Antibody substitutions against Sigma-70 region 4

The target is region 4 of Sigma-70 from Clostridium thermobutyricum: MKNKYWNEEEIEILGKMWGRSSISNIAKKLDRTENSVKVKGQRLFGSKSEYVGLYTGADLARAIGVDNKMINYYLKKGLKYRKSGRLNLIKIEDFWKFAKEHKALIKFYKIEKNIIPNEPQWVKEIRNNQNKYNKPNKYKKWTNYQDILLINMVRKGLSTKEIAKELQRTEYAVKSRRKILNLKYILDLENEKVTI

The starting antibody Fv, numbered sequentially along each chain, is: VH: EVQLQQSGAELVRPGASVKLSCTASGFTFTSFSMHWVKQRPEQGLEWIGRILPSSGTTRYAPKFQDKATITADTSSNTAYLQLSSLTSEDTAVYYCTRDLLVLPIILDYWGQGTTLTVSS VL: DIQMTQTTSSLSASLGDRVTISCRASQDISNYLNWYQQKPDGTVKLLIYYANLLESGVPSRFSGSGSGTDYSLTISNLEQEDIATYFCQQGKTAPVTFGGGTKLEIK

A model of the two together, with the target as the first chain:
């Protein structure tokens, strides 16, 4: 039986395989039980879905600035997905393929830079063009500084209504931004952890 | 008023386990994550890990994966740190501290610290 | 992991002095840098968050600066109550990491 303590080499191997290989294969590679691998992987890296950039419908909606109904609409229009229990799982590559084929359905200016890793160059170009034409209807972007102001007001106990008034935002925008910041908290190293 | 009240000093033998507590008041416990930090003079401050009290979800620094277990009880607004297989390296002051459930991580209130002494 | 370095472990200064404590990150931390004061009795308080924003109740003689990988805490008009150890901490990623601390003593 393996030592209950994991050494650095085992943790490195686990990190390379987490989300890319089955629990069974990782367990065989490391000569550990499947449960030991599952518990350790979850503790270190979070869910396999979050680690390898595989999105739930809800997570994708937050990343691209739309509600869940819009994700369901995209699924009906041909966005490729895989069911896992009650969840729809979407590869980011499949989303970009869908978006390229259905450019008119996507508000690219709502997709923040640095939220989704490995953003295609054509997306950057289209986002700039959409921003130009949507200036009269532009939604305000959240800067890092505005995020910190929001966070400080939450720590001080201000209500969503009070925060919205102070930041000159809608309550919906404040609620949505808090959800995005919570997602970043859960995925804290997503952009840095996805190497392959 | 925000308060994090930690349990009293502990003197324990090597090989034993200990469970330290941190009781929160003055804020909505489930709106924050609870963190534990170890301090030894020559090692400085070391982050042990954190828990999201609402879900029980934890995250640990790799060094503490097999040493520490963090739990929380939302009915008593209390977070716990259990340390197993104690050695002299575990002699330290242990702090609980809080962070809002958003990035960036800001540890804005700290408990008073609990001194753990592991001695044969 | 992001390493945080405070190269000065101990610093002596006179009352009324202006002191600067440095902190360096091993990679860009996007101003997600906080400063803490630990008094001799072990009490820890947040002083500065987001590199340069003053926490409520902290005297204005404390200020923070820097960006990218290089950050500083400045204490102007040093007072007796400022005897403490000062730690920087990055809040960008887990595991959360701290500088080694700078102990400030007053002559």
């Amino acid at each position: 039986m393996k030592n209950k303590y994991w050494n650095e080499e085992e943790i490195e191997i686990l990190g390379k395989m987490w989300g890319r290989s089955s629990i069974s294969n990782i367990a065989k590679k490391l000569d550990r039980t499947e449960n030991s691998v599952k518990v350790k992987g979850q503790r270190l890296f979070g869910s396999k879905s979050e680690y390898v950039g595989l999105y739930t419908g809800a997570d994708l909606a937050r990343a691209i600035g739309v509600d869940n109904k819009m994700i369901n609409y995209y699924l009906k229009k041909g966005l490729k997905y895989r069911k896992s229990g009650r969840l729809n799982l979407i590869k980011i590559e499949d989303f970009w393929k869908f978006a390229k084929e259905h450019k008119a359905l996507i508000k690219f200016y709502k997709i923040e830079k640095n939220i989704i890793p490995n953003e295609p160059q054509w997306v950057k170009e289209i986002r700039n063009n959409q921003n130009k034409y949507n200036k009269p209807n532009k939604y305000k972007k959240w800067t890092n500084y505005q995020d910190i102001l929001l966070i400080n007001m939450v720590r001080k106990g201000l209500s969503t209504k009070e925060i919205a008034k102070e930041l000159q935002r809608t309550e919906y925008a404040v609620k949505s931004r808090r959800k995005i910041l919570n997602l970043k908290y859960i995925l804290d190293l997503e952009n840095e952890k996805v190497t392959i | 008023e925000v308060q994090l009240q930690q349990s009293g000093a502990e003197l324990v033998r090597p090989g034993a386990s200990v469970k330290l507590s941190c009781t929160a008041s003055g804020f909505t416990f489930t709106s924050f994550s609870m963190h534990w930090v170890k301090q030894r003079p020559e090692q400085g401050l070391e982050w042990i890990g954190r828990i999201l009290p609402s879900s029980g979800t934890t995250r640990y620094a790799p060094k503490f994966q097999d040493k520490a277990t963090i739990t929380a009880d939302t009915s008593s607004n209390t977070a716990y740190l259990q340390l197993s297989s104690l050695t002299s390296e575990d002699t330290a002051v242990y702090y609980c501290t809080r962070d809002l459930l958003v990035l960036p991580i800001i540890l804005d209130y700290w408990g008073q610290g609990t001194t753990l002494t592991v001695s044969s | 992991d992001i390493q945080m370095t405070q190269t000065t472990s101990s610093l002596s200064a006179s009352l009324g002095d202006r002191v600067t404590i440095s902190c360096r990150a091993s990679q860009d931390i996007s101003n997600y840098l906080n400063w803490y004061q630990q008094k001799p009795d072990g009490t820890v308080k947040l002083l500065i968050y987001y590199a340069n924003l003053l926490e409520s109740g902290v005297p204005s003689r404390f200020s923070g600066s820097g960006s990218g990988t290089d950050y500083s805490l400045t204490i102007s008009n040093l007072e007796q109550e400022d005897i403490a150890t000062y730690f920087c901490q990055q809040g960008k990623t887990a595991p959360v990491t701290f500088g080694g601390g700078t102990k400030l003593e007053i002559k």

Every structure and binding outcome here is a computer prediction, with nothing measured at the bench.

Q: Heavy His35, in CDR-H1, hydrogen-bonds to the target's Tyr185. True or false: the heavy H35S mutant is predicted to outperform the starting design, our first baseline.

A: False, the two are predicted to roughly tie, so the baseline stays. The shorter serine makes no steady contact, but the pose shifts and heavy Asp99 and Leu101 now pack against Tyr185. That packing may make up for the missing hydrogen bond.

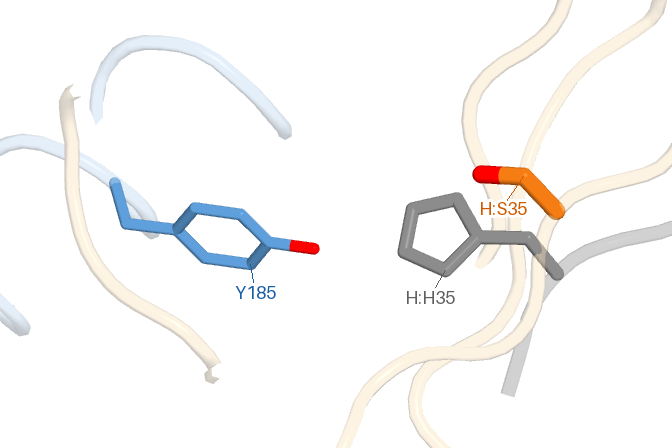
Heavy H35S beside the target's Tyr185, with the old side chain in gray, the new one in orange and the target in blue. These views use one predicted model apiece and draw its polar contacts as dashes; the text counts only contacts that most of the models share.

Q: Heavy Leu100, in CDR-H3, rests against the target's Ile151, Val154 and Arg155. Does heavy L100F leave predicted binding unchanged?

A: No, predicted binding goes down, and we keep leucine. Phenylalanine reaches only Val154, and the pose shifts. Heavy Arg50 gains a salt bridge to target Asp188, but heavy Leu103 loses its backbone hydrogen bond to target Leu181, and heavy Ile105 leaves target Tyr185. A flat, rigid ring probably fits this patch less well than a branched aliphatic chain.

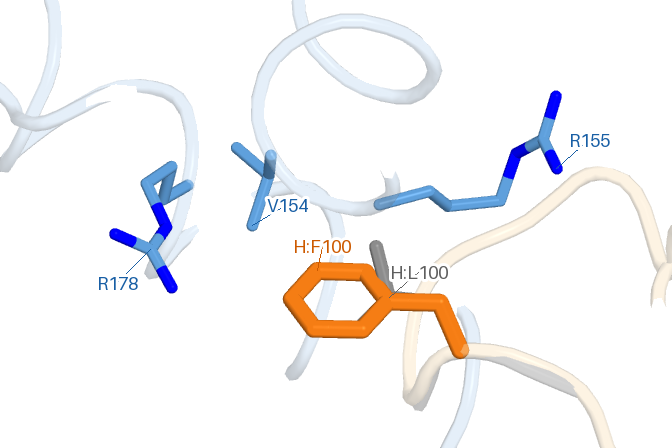
Heavy L100F with the target's Val154, Arg155 and Arg178, the old binder laid onto the new pose.

Q: Light Tyr50, in CDR-L2, lies against the target's Tyr145 and Ile148. Does the light Y50R mutant gain or lose predicted affinity?

A: It loses a great deal of predicted affinity and is dropped. No reliable pose emerges, so there are no new contacts to read. Presumably this aromatic and aliphatic stretch of helix suits a broad tyrosine ring better than a flexible, charged arginine.

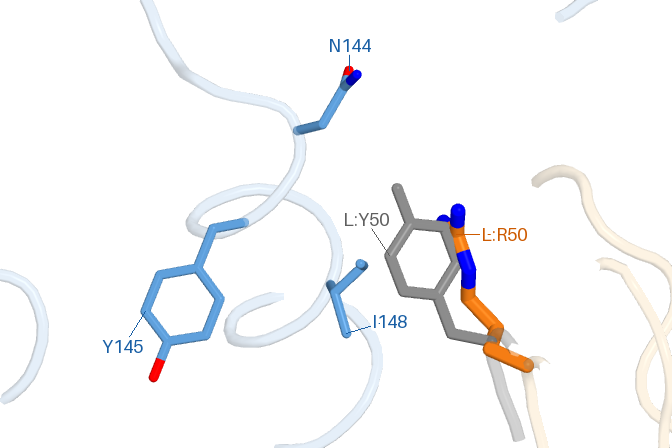
Light Y50R with the target's Asn144, Tyr145 and Ile148.

Q: Heavy Arg59, in CDR-H2, forms a salt bridge with target Asp188. Heavy Val102, in CDR-H3, packs against target Ile151, Leu181 and Asn182. Light Tyr49, a framework residue, packs against target Ile148 and Asn152 and hydrogen-bonds to the latter. After heavy R59L/V102D with light Y49F, does predicted binding go down?

A: Yes, it falls steeply, and the baseline stands. The complex has no trustworthy pose. Leucine cannot form the salt bridge, aspartate brings charge to a largely nonpolar patch, and phenylalanine lacks the hydrogen-bonding hydroxyl. Any of these could be costly, and this mutant cannot separate them.

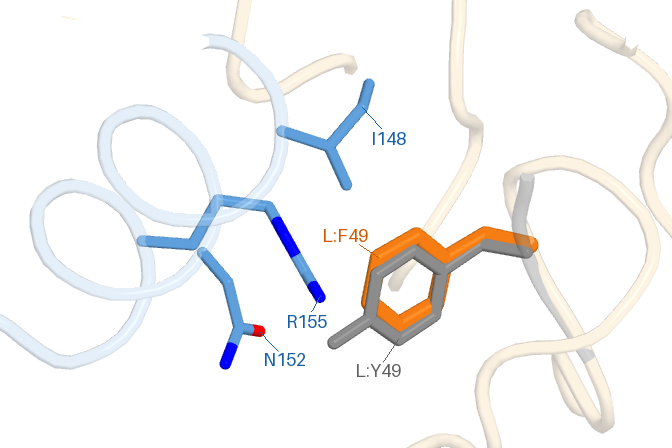
Light Y49F with the target's Ile148, Asn152 and Arg155, the mutant laid onto the baseline pose.

Q: Heavy Leu52, in CDR-H2, only grazes the target's Tyr185. In CDR-H3, heavy Asp99 hydrogen-bonds to that tyrosine, and the backbone of heavy Leu101 hydrogen-bonds to target Asn182. How does heavy L52I/D99N/L101E affect the computed favorability of binding?

A: Computed favorability goes up, and all three substitutions enter the baseline. Ile52 and Glu101 both pack against Tyr185, while Asn99 just brushes it. The bond to Asn182 survives, as a backbone bond can when the side chain changes. The pose shifts, and heavy Phe32 replaces heavy Leu100 against target Arg155. Closer packing around Tyr185 may outweigh the lost hydrogen bond, though no single substitution can take the credit.

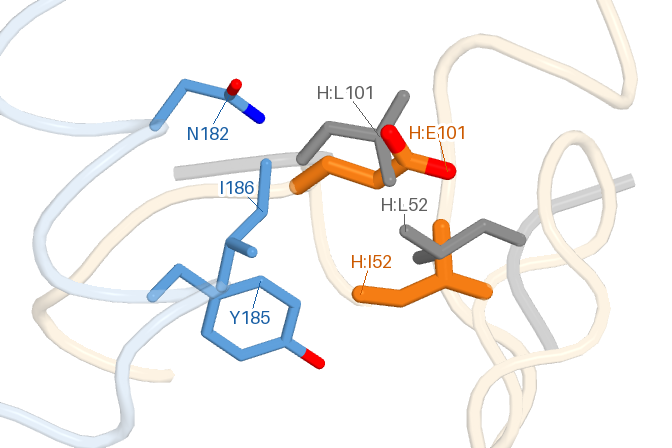
Heavy L101E and L52I with the target's Asn182, Tyr185 and Ile186.

Q: Return to light Tyr49, which packs against target Ile148 and Asn152 and hydrogen-bonds to Asn152. Is the light Y49S mutant worth synthesizing if the goal is tighter binding?

A: No, it is predicted to bind far worse, so tyrosine stays. Serine hardly reaches Asn152. The damage also spreads: heavy Phe32 leaves target Arg155, and light Glu55 loses a salt bridge to target Lys156. A hydroxyl alone seems insufficient without the ring that carries it to the helix and supplies the packing.

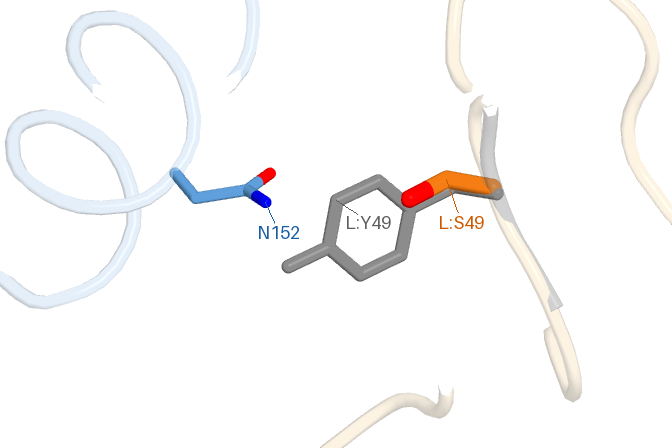
Light Y49S with the target's Asn152, the old binder laid onto the new pose.

Q: Heavy Asp108, in CDR-H3, lies against the target's Arg155 and forms a salt bridge with it. True or false: heavy D108N is predicted to outperform the baseline.

A: False, it is predicted to underperform badly and is set aside. The model finds no convincing pose. Asparagine is almost the same size as aspartate but neutral, which points to the negative charge as what matters opposite Arg155.

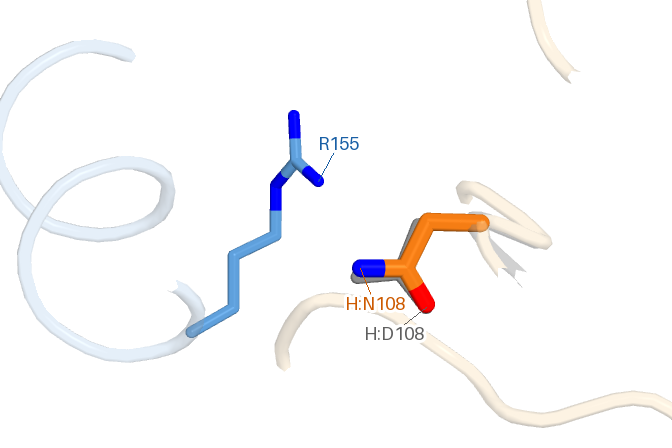
Heavy D108N with the target's Arg155, the mutant laid onto the baseline pose.

Q: In the present baseline, heavy Arg59 makes no steady target contact, nor does light Lys92 in CDR-L3. Light Tyr32, in CDR-L1, hydrogen-bonds to target Asn144 and packs against it and Ile148. Does heavy R59Y with light Y32D/K92L leave predicted binding unchanged?

A: No, predicted binding drops sharply, and none of these is kept. The pose is too uncertain to interpret. Trading the Tyr32 ring for a short carboxylate near Ile148 is a natural suspect, but the other substitutions each remove a positive charge and may contribute.

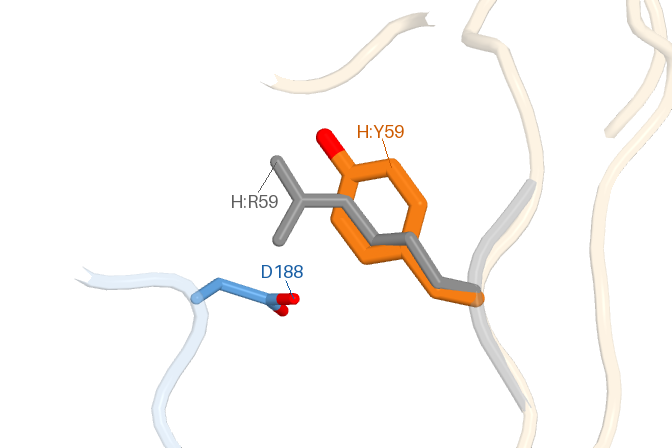
Heavy R59Y with the target's Asp188, the mutant laid onto the baseline pose.

Q: Heavy Arg59 still has no steady partner, and heavy Ile106, in CDR-H3, skims target Ile148 and Ile151. Light Tyr50 now covers target Asn144, Tyr145 and Ile148. Does heavy R59K/I106Y with light Y50H gain or lose predicted affinity?

A: It loses heavily in predicted affinity, leaving the baseline as it is. No dependable pose is found. Histidine offers a smaller, more polar ring than Tyr50, which would agree with the Y50R result. A bulky tyrosine at heavy 106 could also crowd the interface, so the cause remains open.

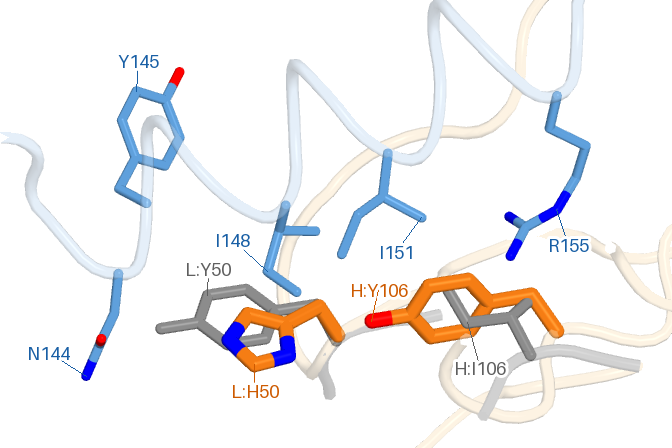
Light Y50H and heavy I106Y with the target's Asn144, Tyr145, Ile148, Ile151 and Arg155.

Q: Light Glu55, in CDR-L2, forms salt bridges with the target's Arg155 and Lys156. Is binding expected to weaken after light E55Q?

A: Yes, it is expected to weaken greatly, and we retain glutamate. The mutant settles into no credible pose. As with heavy D108N, an amide preserves the shape and removes the charge. This basic patch on the target appears to need both acidic partners.

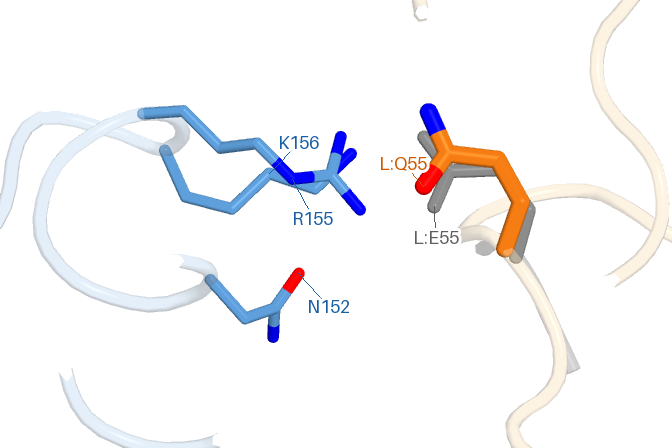
Light E55Q with the target's Asn152, Arg155 and Lys156, the mutant laid onto the baseline pose.

Q: Heavy Phe32, in CDR-H1, packs against target Arg155. Heavy Leu100 packs against target Ile151 and Val154, and heavy Ile106 lightly touches target Ile148 and Ile151. What does heavy F32Y/L100G/I106Q do to the computed favorability of binding?

A: Computed favorability goes far down, and the mutant is discarded. The antibody takes a different pose, with none of the new residues in steady contact. Glycine removes the hydrophobic side chain at heavy 100 and may loosen the loop. That is a plausible cause, though it is not tested alone.

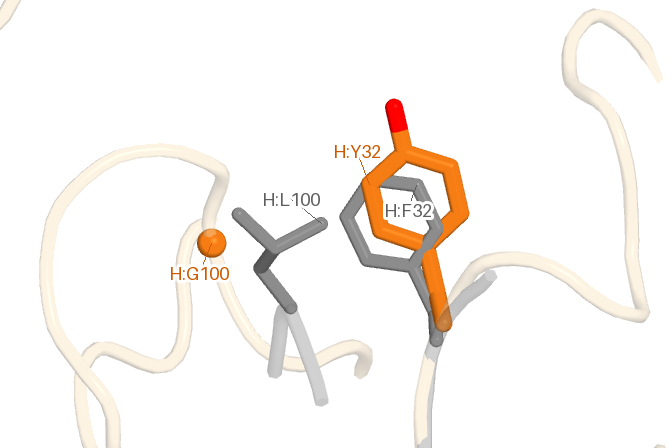
Heavy L100G and F32Y, the old binder laid onto the new pose, with no target residue near enough to draw.

Q: Heavy Leu103, in CDR-H3, packs against target Lys184 and Tyr185 and shares a backbone hydrogen bond with target Leu181. Would heavy L103Y be worth making for tighter binding?

A: Yes, it is predicted to bind better, and it becomes the baseline. Tyr103 packs against Tyr185 and hydrogen-bonds to target Asp188. The Leu181 bond and Lys184 contact disappear, heavy Val102 leaves target Asn182, and heavy Pro104 leaves target Ile151. Tyrosine seems to repay these losses by offering a ring to the helix and a polar group to the loop beyond it.

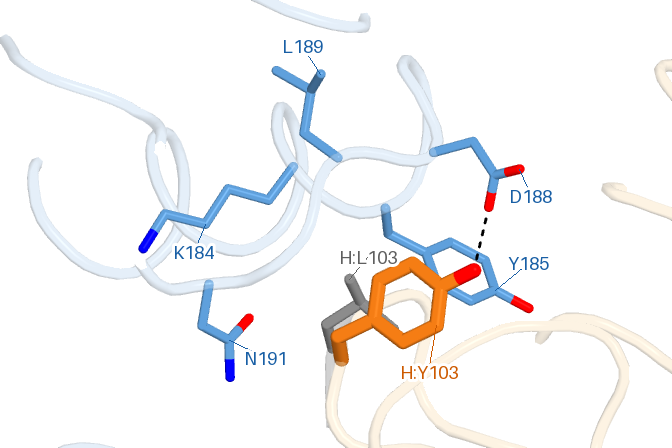
Heavy L103Y with the target's Lys184, Tyr185, Asp188, Leu189 and Asn191, the old binder laid onto the new pose.

Q: Heavy Phe32 rests on target Arg155, and its neighbor Ser33 packs against and hydrogen-bonds to target Tyr185. Light Tyr32 hydrogen-bonds to target Asn144 and packs against Ile148. True or false: heavy F32Y/S33R with light Y32H is predicted to beat the baseline.

A: False, it is predicted to fall far short and is not adopted. No pose can be assigned with confidence. Arginine may be too large for serine's place beside Tyr185, and histidine may not reproduce the contacts of light Tyr32. Heavy F32Y again appears only in company, so its own effect is unknown.

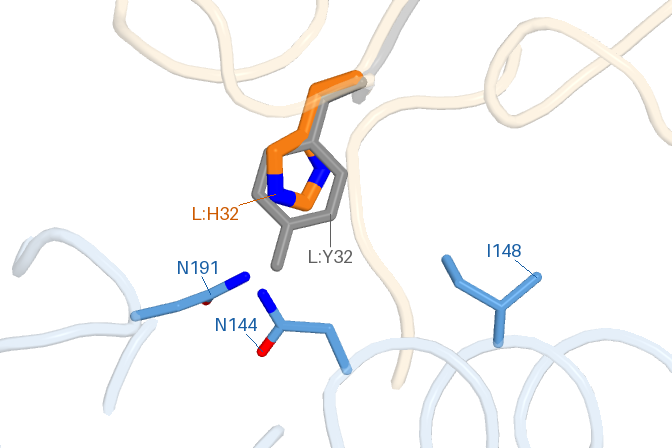
Light Y32H with the target's Asn144, Ile148 and Asn191, the mutant laid onto the baseline pose.

Q: Heavy Ile106 now has no steady contact with the target. Does heavy I106Q on its own leave predicted binding unchanged?

A: No, predicted binding goes up, and the substitution is kept. Gln106 makes only glancing contact with target Ile148, Ile151 and Arg155. Elsewhere, heavy Arg50 gains a salt bridge to target Asp188 and heavy Tyr103 packs against target Leu189, while heavy Ile105 leaves target Tyr185. Glutamine's own contacts hardly explain the gain, which may come from how CDR-H3 settles. The result also suggests that I106Q was not the problem in F32Y/L100G/I106Q, although the baseline has changed since.

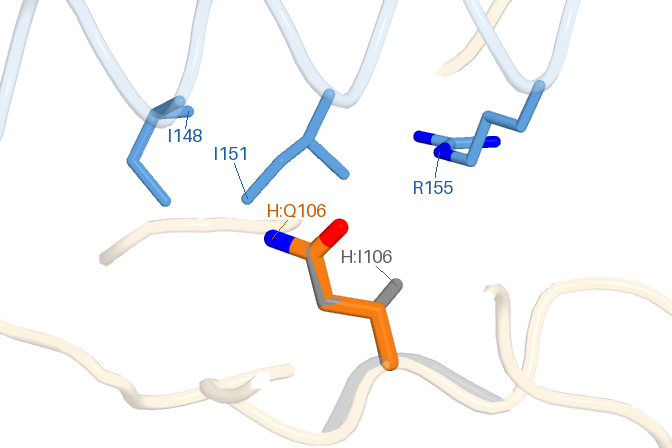
Heavy I106Q with the target's Ile148, Ile151 and Arg155, the old binder laid onto the new pose.

The best design carries heavy L52I/D99N/L101E/L103Y/I106Q and the original light chain. It has a confidently modelled interface and is predicted to bind far better than the start: VH: EVQLQQSGAELVRPGASVKLSCTASGFTFTSFSMHWVKQRPEQGLEWIGRIIPSSGTTRYAPKFQDKATITADTSSNTAYLQLSSLTSEDTAVYYCTRNLEVYPIQLDYWGQGTTLTVSS VL: DIQMTQTTSSLSASLGDRVTISCRASQDISNYLNWYQQKPDGTVKLLIYYANLLESGVPSRFSGSGSGTDYSLTISNLEQEDIATYFCQQGKTAPVTFGGGTKLEIK

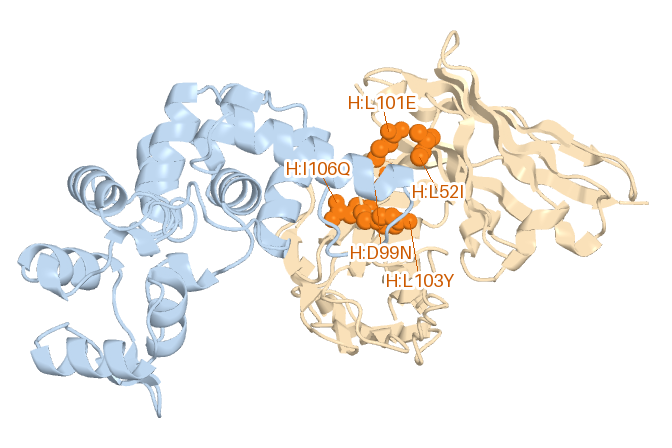
The final complex, with the target in pale blue, the binder in pale orange and the side chains that differ from the start as orange spheres.

What, then, does this target want? The predictions favor tyrosines at light 32, 49 and 50, covering its helical Asn144, Tyr145, Ile148 and Asn152. They favor aliphatic side chains at heavy 100 and 102 against its Ile151, Val154 and Leu181. They strongly favor acids at heavy 108 and light 55, facing its Arg155 and, for light 55, Lys156 as well.

Around the target's Tyr185, the favored design packs heavy Ser33, Ile52, Glu101 and Tyr103, while the hydrogen bond from heavy His35 appears dispensable. The acidic loop that follows is met by polar partners: heavy Tyr103 and Arg50 at target Asp188, and heavy Arg59 at both Asp188 and Glu190. At the edge of the contact, heavy 106 does better as glutamine than as isoleucine.

The predictions argue against neutralizing heavy Asp108 or light Glu55, shrinking light Tyr49 to serine, putting arginine at light 50, or enlarging heavy Leu100 to phenylalanine. Substitutions seen only in poorly performing combinations deserve caution, but their individual effects remain unknown.